The starting design was a nanobody of 119 residues, and the calculation could not settle on where it sat against its target, a type II toxin-antitoxin system PemK/MazF family toxin from Clostridium perfringens. Every structure and outcome here came from prediction, with nothing measured at the bench.

The target sequence: MARKIDTRFKRGDVLLIDLGQEVKGSEQKGKRPCVVISNNRGNGFSPVLTVLSITSQQKAAIPTHVEIEKSLENGLTYDKSLVLAEQVRTISKERVIRKFGTLSEDDMQKVDKAIMKSLFN

The starting nanobody: QVQLVESGGGLVQAGGTLKLSCAASGSTSSIQFMAWYRQAPGKQRELVASISSGGYTLYADSVKGRFTISKDNAENTLYLRMNSLKPEDTAVYYCKAFLFAGPVLDSYWGQGTQVTVSS

Residues were numbered straight along each chain, without an antibody numbering scheme. Each mutant was built on the best design so far, which we called the reference, and compared with it.

## Mutant 1: Y56G and F100Y

This mutant removed the ring of Y56 in the binder's CDR2 and added a hydroxyl to F100 in CDR3. Neither old residue had a known partner. The calculation disfavored the pair. The binder still had no reliable placement, and the two effects could not be separated.

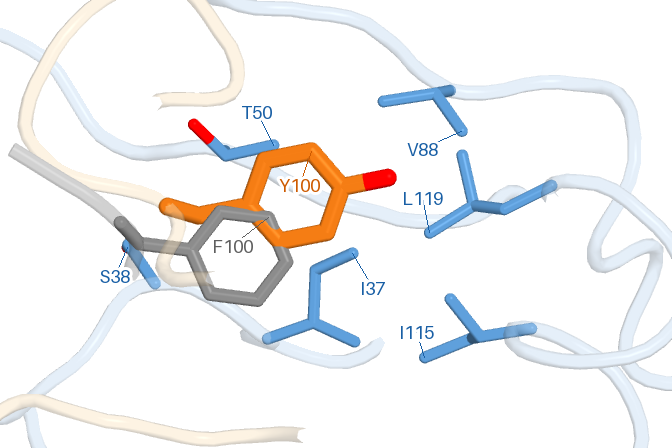
F100Y, with the old binder laid onto the new pose, shows the old side chain in gray, the new in orange, and target residues including I37, T50 and V88 in blue. Each close-up shows one of several predicted models, with close polar atoms joined by dashes; the text follows the consensus of the predictions, so the two can differ.

## Mutant 2: F100N

Here the binder's F100, with no assignable contacts, became a small polar asparagine. This was disfavored by the calculation. The position of the nanobody remained uncertain, leaving no contacts to explain the result.

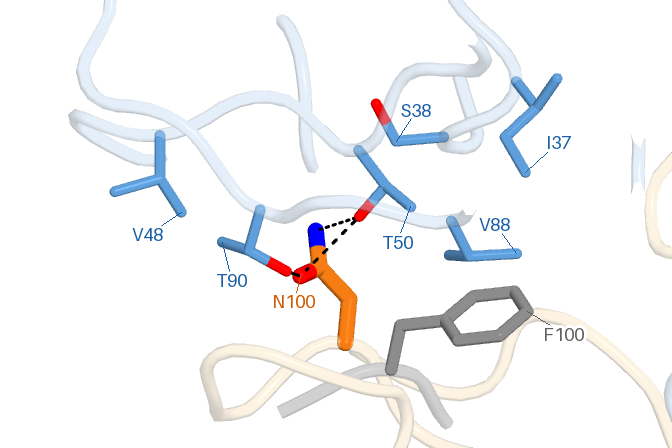
F100N is shown with target residues including I37, T50, V88 and T90.

## Mutant 3: I51V

I51V trimmed one carbon from a CDR2 residue whose partners were unknown. The calculation was indifferent, and the reference stood. V51 grazed the target's M116, probably too lightly to matter.

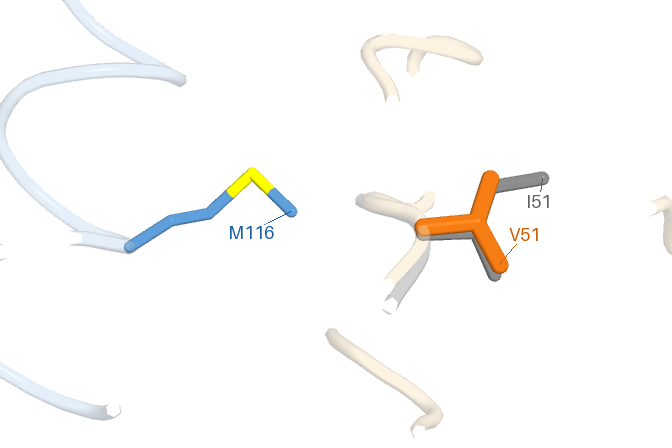
I51V is shown with the target's M116.

## Mutant 4: F100W

Next, F100, still without defined neighbors, was enlarged to tryptophan. The mutant came out about level with the reference and was not kept. W100 rested against the target's I37, T50 and V88, a largely nonpolar patch that could accommodate a ring, yet this brought no predicted advantage.

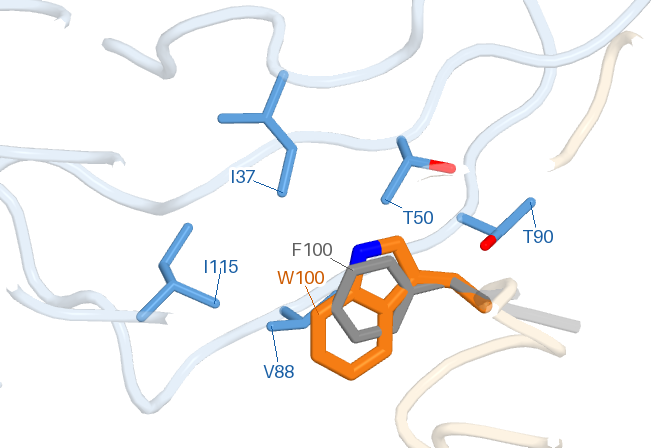
F100W is shown with target residues including I37, T50 and V88.

## Mutant 5: T57W

T57W put a large aromatic side chain in CDR2, where the threonine had no established contact. It was neither favored nor disfavored. The placement stayed unresolved, so the extra bulk apparently provided no anchor.

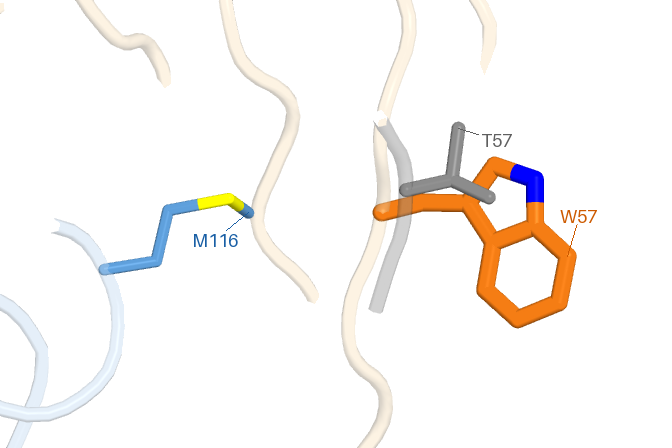
T57W is shown with the target's M116.

## Mutant 6: Q32E

In CDR1, Q32 had no identifiable partner, and Q32E exchanged its neutral amide for a negative charge. The calculation disfavored the exchange. Glutamate cannot donate side-chain hydrogen bonds as glutamine can, but without a trustworthy pose that explanation was only a guess.

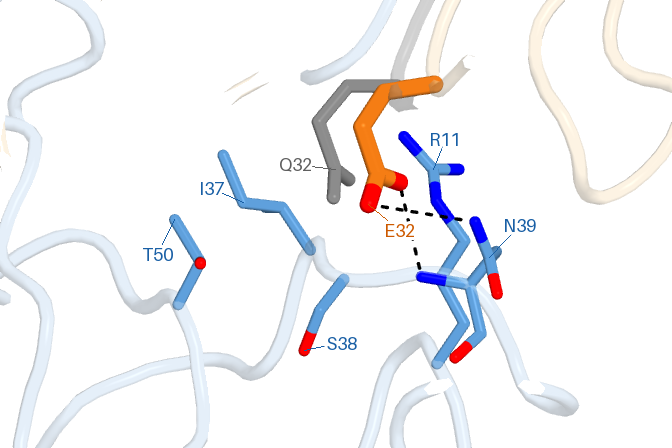
Q32E is shown with target residues including R11, S38 and N39.

## Mutant 7: G102S

G102S gave a small polar side chain to a CDR3 glycine with no known contacts. The outcome was essentially unchanged, and we stayed with the reference. S102 lay against the target's T90, suggesting room for a small residue but little reward.

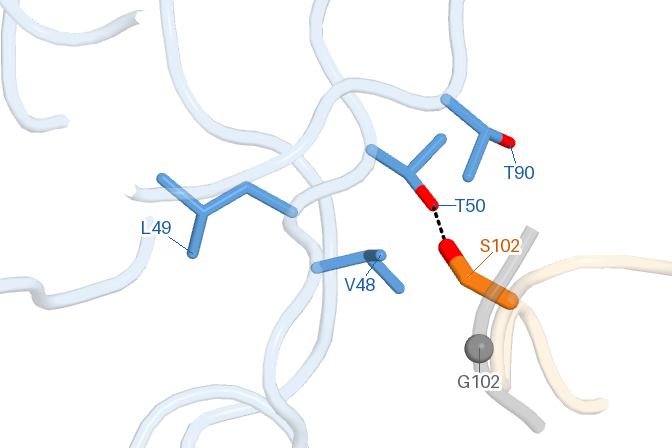
G102S is shown with the target's V48, L49, T50 and T90, the old binder laid onto the new pose.

## Mutant 8: F98R

F98R replaced a CDR3 ring, whose surroundings were undetermined, with a flexible, positively charged chain. That mutation was disfavored. No dependable pose emerged, so any need for a hydrophobic residue here remained an inference.

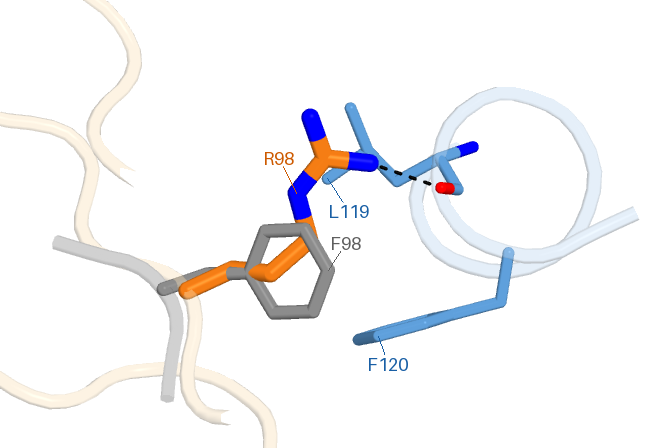
F98R is shown with the target's L119 and F120.

## Mutant 9: F33R

The same exchange was made at F33 in CDR1, likewise without assigned partners. The calculation favored the reference over this mutant. Losing a nonpolar surface may have been costly, though the unsettled placement could not confirm it.

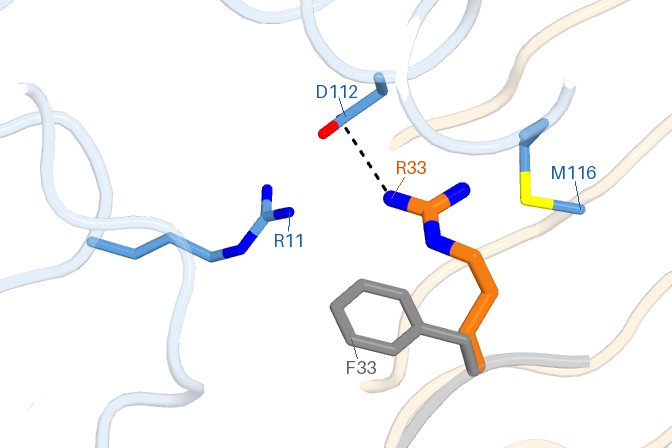
F33R is shown with the target's R11, D112 and M116, the old binder laid onto the new pose.

## Mutant 10: Q32E and F98Y

This mutant combined Q32E with a hydroxyl on F98, both at binder positions without defined contacts. The combination was disfavored, and its pose was uncertain. Since Q32E had already fared poorly alone, we could not blame the tyrosine.

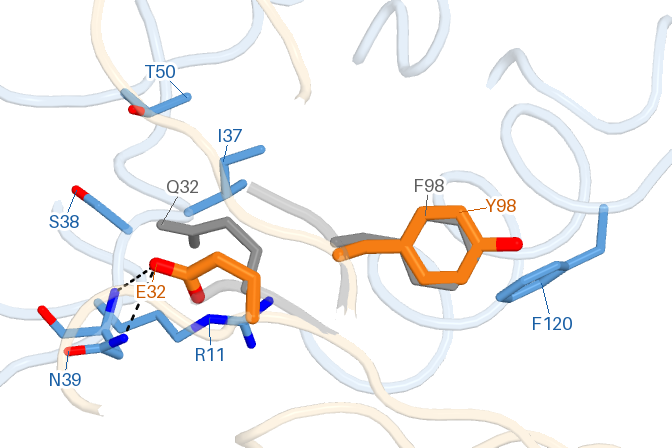
Q32E and F98Y are shown with target residues including S38, N39 and F120.

## Mutant 11: S30R and S50G

Two binder serines with no known partners changed together, S30 in CDR1 to arginine and S50 in CDR2 to glycine. The calculation favored this mutant, which became the reference.

The nanobody now had a defined placement. R30 brushed the target's N39 and G42, while G50 just reached its M116 and F120. Removing the side chain at 50 may have made room for those bulky helix residues, but this mutant could not apportion the credit.

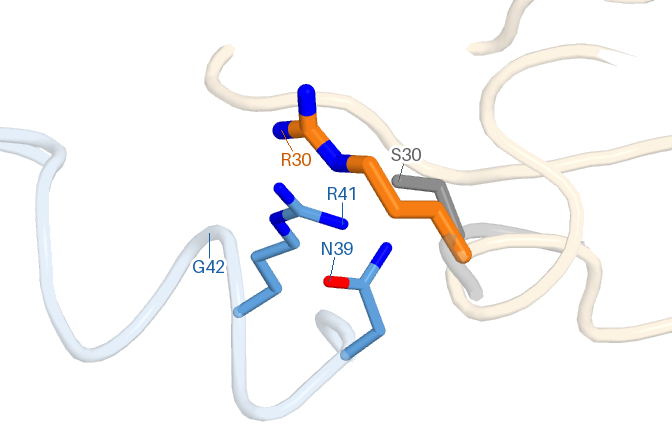
S30R is shown with the target's N39, R41 and G42, the old binder laid onto the new pose.

## Mutant 12: F98W

F98W enlarged a ring that now lay against the target's L119 and F120. The calculation had no preference, so phenylalanine stayed. W98 kept both partners. The binder's L58 gained contact with F120, while its F33 lost that contact and Q32 stopped packing against the target's N39. These shifts may have offset one another.

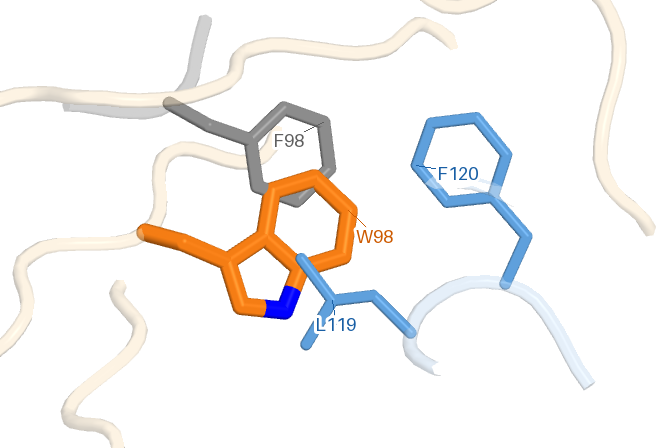
F98W is shown with the target's L119 and F120.

## Mutant 13: L58Y

L58 in CDR2, which lightly touched the target's M116, K117 and F120, became tyrosine. This was disfavored by the calculation. Y58 kept only a faint contact with M116, and the binder's F33 came away from F120. The larger, stiffer side chain probably disturbed the fit around the helix.

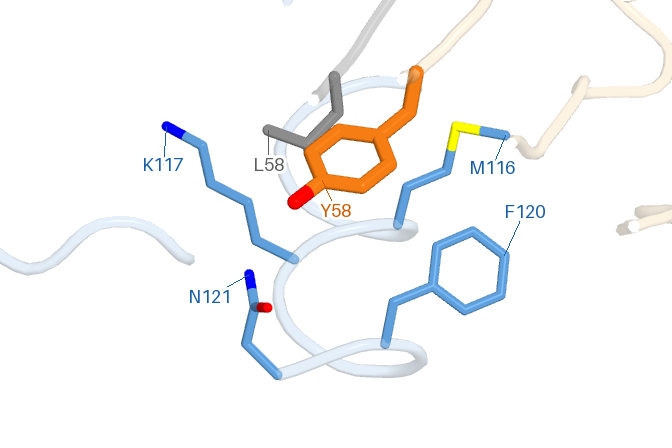
L58Y is shown with the target's M116, K117, F120 and N121.

## Mutant 14: F100N

F100N was tried again, in a reference where F100 leaned on the target's I37 and T50. This time it was strongly favored, and it was carried forward.

N100 formed a hydrogen bond to T50 and lay against T90. Elsewhere, the binder's Y37 gained a hydrogen bond to the backbone of the target's F120, and its S53 settled against R11 and N39, although Q32 lost its packing against N39. A small amide suited the threonine hydroxyl and perhaps let the whole nanobody seat better. The same mutation had been disfavored before S30R and S50G, so its benefit seemed to depend on that background.

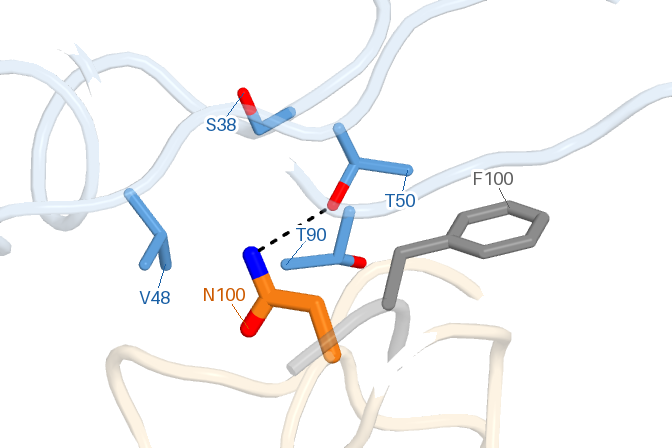
F100N is shown with the target's S38, V48, T50 and T90, the old binder laid onto the new pose.

## Mutant 15: V104T

V104 in CDR3 skimmed the target's V88 and T90, and V104T swapped one of its methyl groups for a hydroxyl. The calculation favored the threonine, giving us a new reference. The same light contacts remained, so they did not explain the gain. A polar group may simply have suited a partly exposed position.

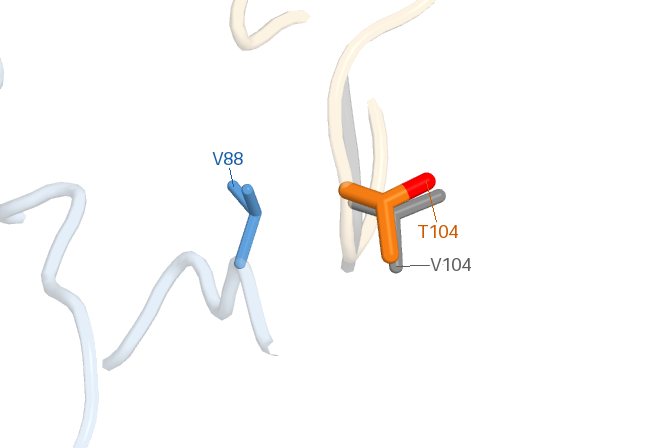
V104T is shown with the target's V88.

## Mutant 16: F98W

F98W returned in this background, with F98 still against the target's L119 and F120. Once more it made no appreciable difference and was set aside. W98 held both contacts, and the binder's L58 gained packing against F120. Either ring apparently covered this hydrophobic patch adequately.

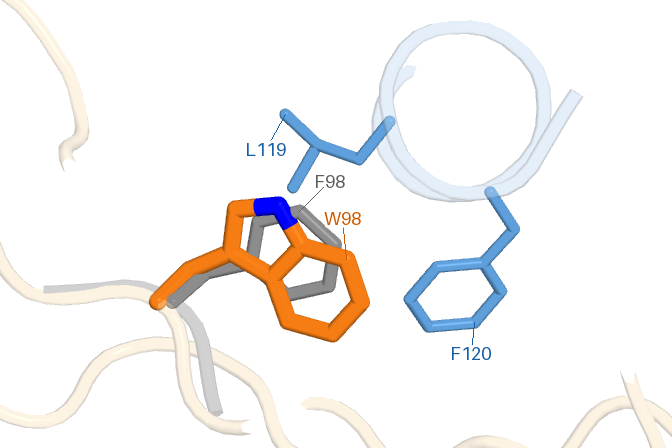
F98W is shown with the target's L119 and F120.

## Mutant 17: I31G and G102A

I31G removed the side chain from a CDR1 residue whose backbone hydrogen-bonded to the target's N39, and G102A added a methyl group where CDR3 grazed T90. Together they were disfavored.

Both contacts survived, but the binder's S29 and Q32 lost hydrogen bonds to N39. Its F33 gained packing against the target's I37 and its S52 against M116, while S53 traded packing on R11 for a hydrogen bond. Glycine may have loosened CDR1, though neither mutation was tested alone.

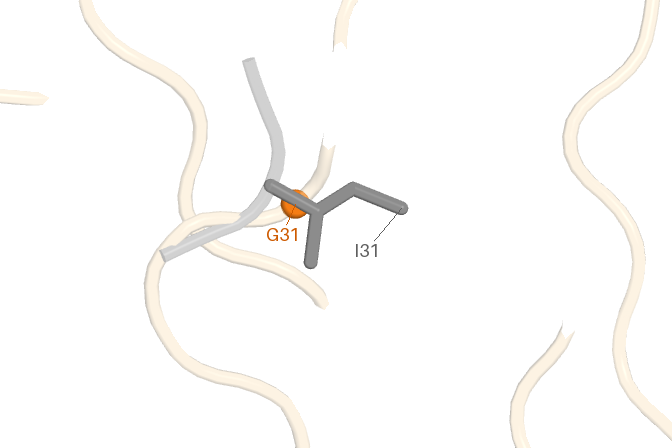
I31G is shown with no target residue near enough to be drawn.

## Mutant 18: R30S

R30S restored the original serine in place of an arginine that just touched the target's N39. The calculation rated the two about equally, and R30 stayed. S30 made the same slight contact, while the binder's Y56 lost its hydrogen bond to the backbone of the target's E105. Arginine was dispensable here, which suggested that S50G had been the more useful half of the earlier pair.

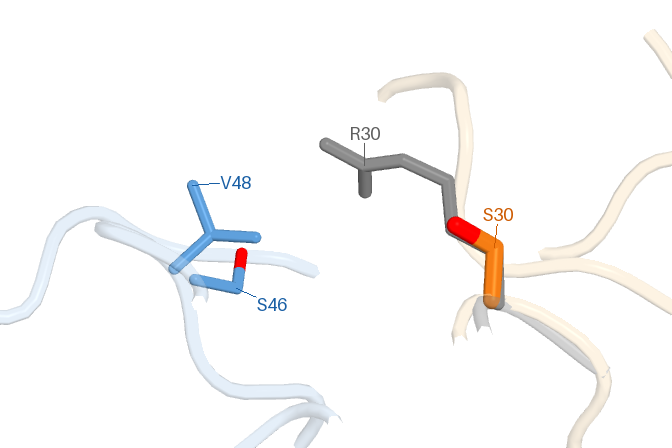
R30S is shown with the target's S46 and V48.

## What the predictions favored

The best design overall was mutant 15, carrying S30R, S50G, F100N and V104T. It was strongly favored over the start, with a confidently predicted interface.

Its sequence: QVQLVESGGGLVQAGGTLKLSCAASGSTSRIQFMAWYRQAPGKQRELVAGISSGGYTLYADSVKGRFTISKDNAENTLYLRMNSLKPEDTAVYYCKAFLNAGPTLDSYWGQGTQVTVSS

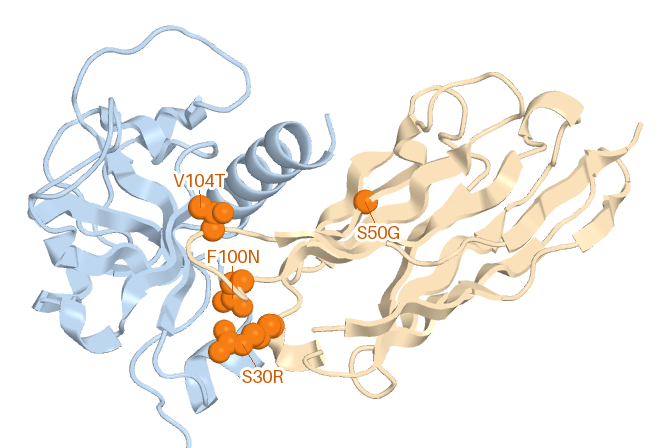
The whole final complex shows the target in pale blue, the binder in pale orange, and side chains that differ from the start as orange spheres.

The predictions favored a nonpolar cover for the target's helix at I115, M116, L119 and F120. The binder's F33 touched all four, F98 met L119 and F120, and L58 met M116. A35, Y37 and L47 surrounded F120, with Y37 also hydrogen-bonding to its backbone. Aromatic residues at 33 and 98 and leucine at 58 suited this surface, probably helped by glycine at 50.

Around that core, the predictions favored neutral polar partners. The target's N39 made hydrogen bonds with the binder's Q32 and the backbones of S29 and I31. The binder's S52 bonded to D112, and Y56 to the backbone of E105. On the target's strands, the binder's N100 bonded to T50, P103 paired backbone to backbone with T90, and L105 bridged V88 and the helix residue L119. Once the pose was established, asparagine at 100 and threonine at 104 were preferred.

The predictions argued against tyrosine at 58 and against changing 31 to glycine together with 102 to alanine. They also disfavored glutamate at 32 and arginine at 33 or 98, although those were tried only before the nanobody had a settled pose.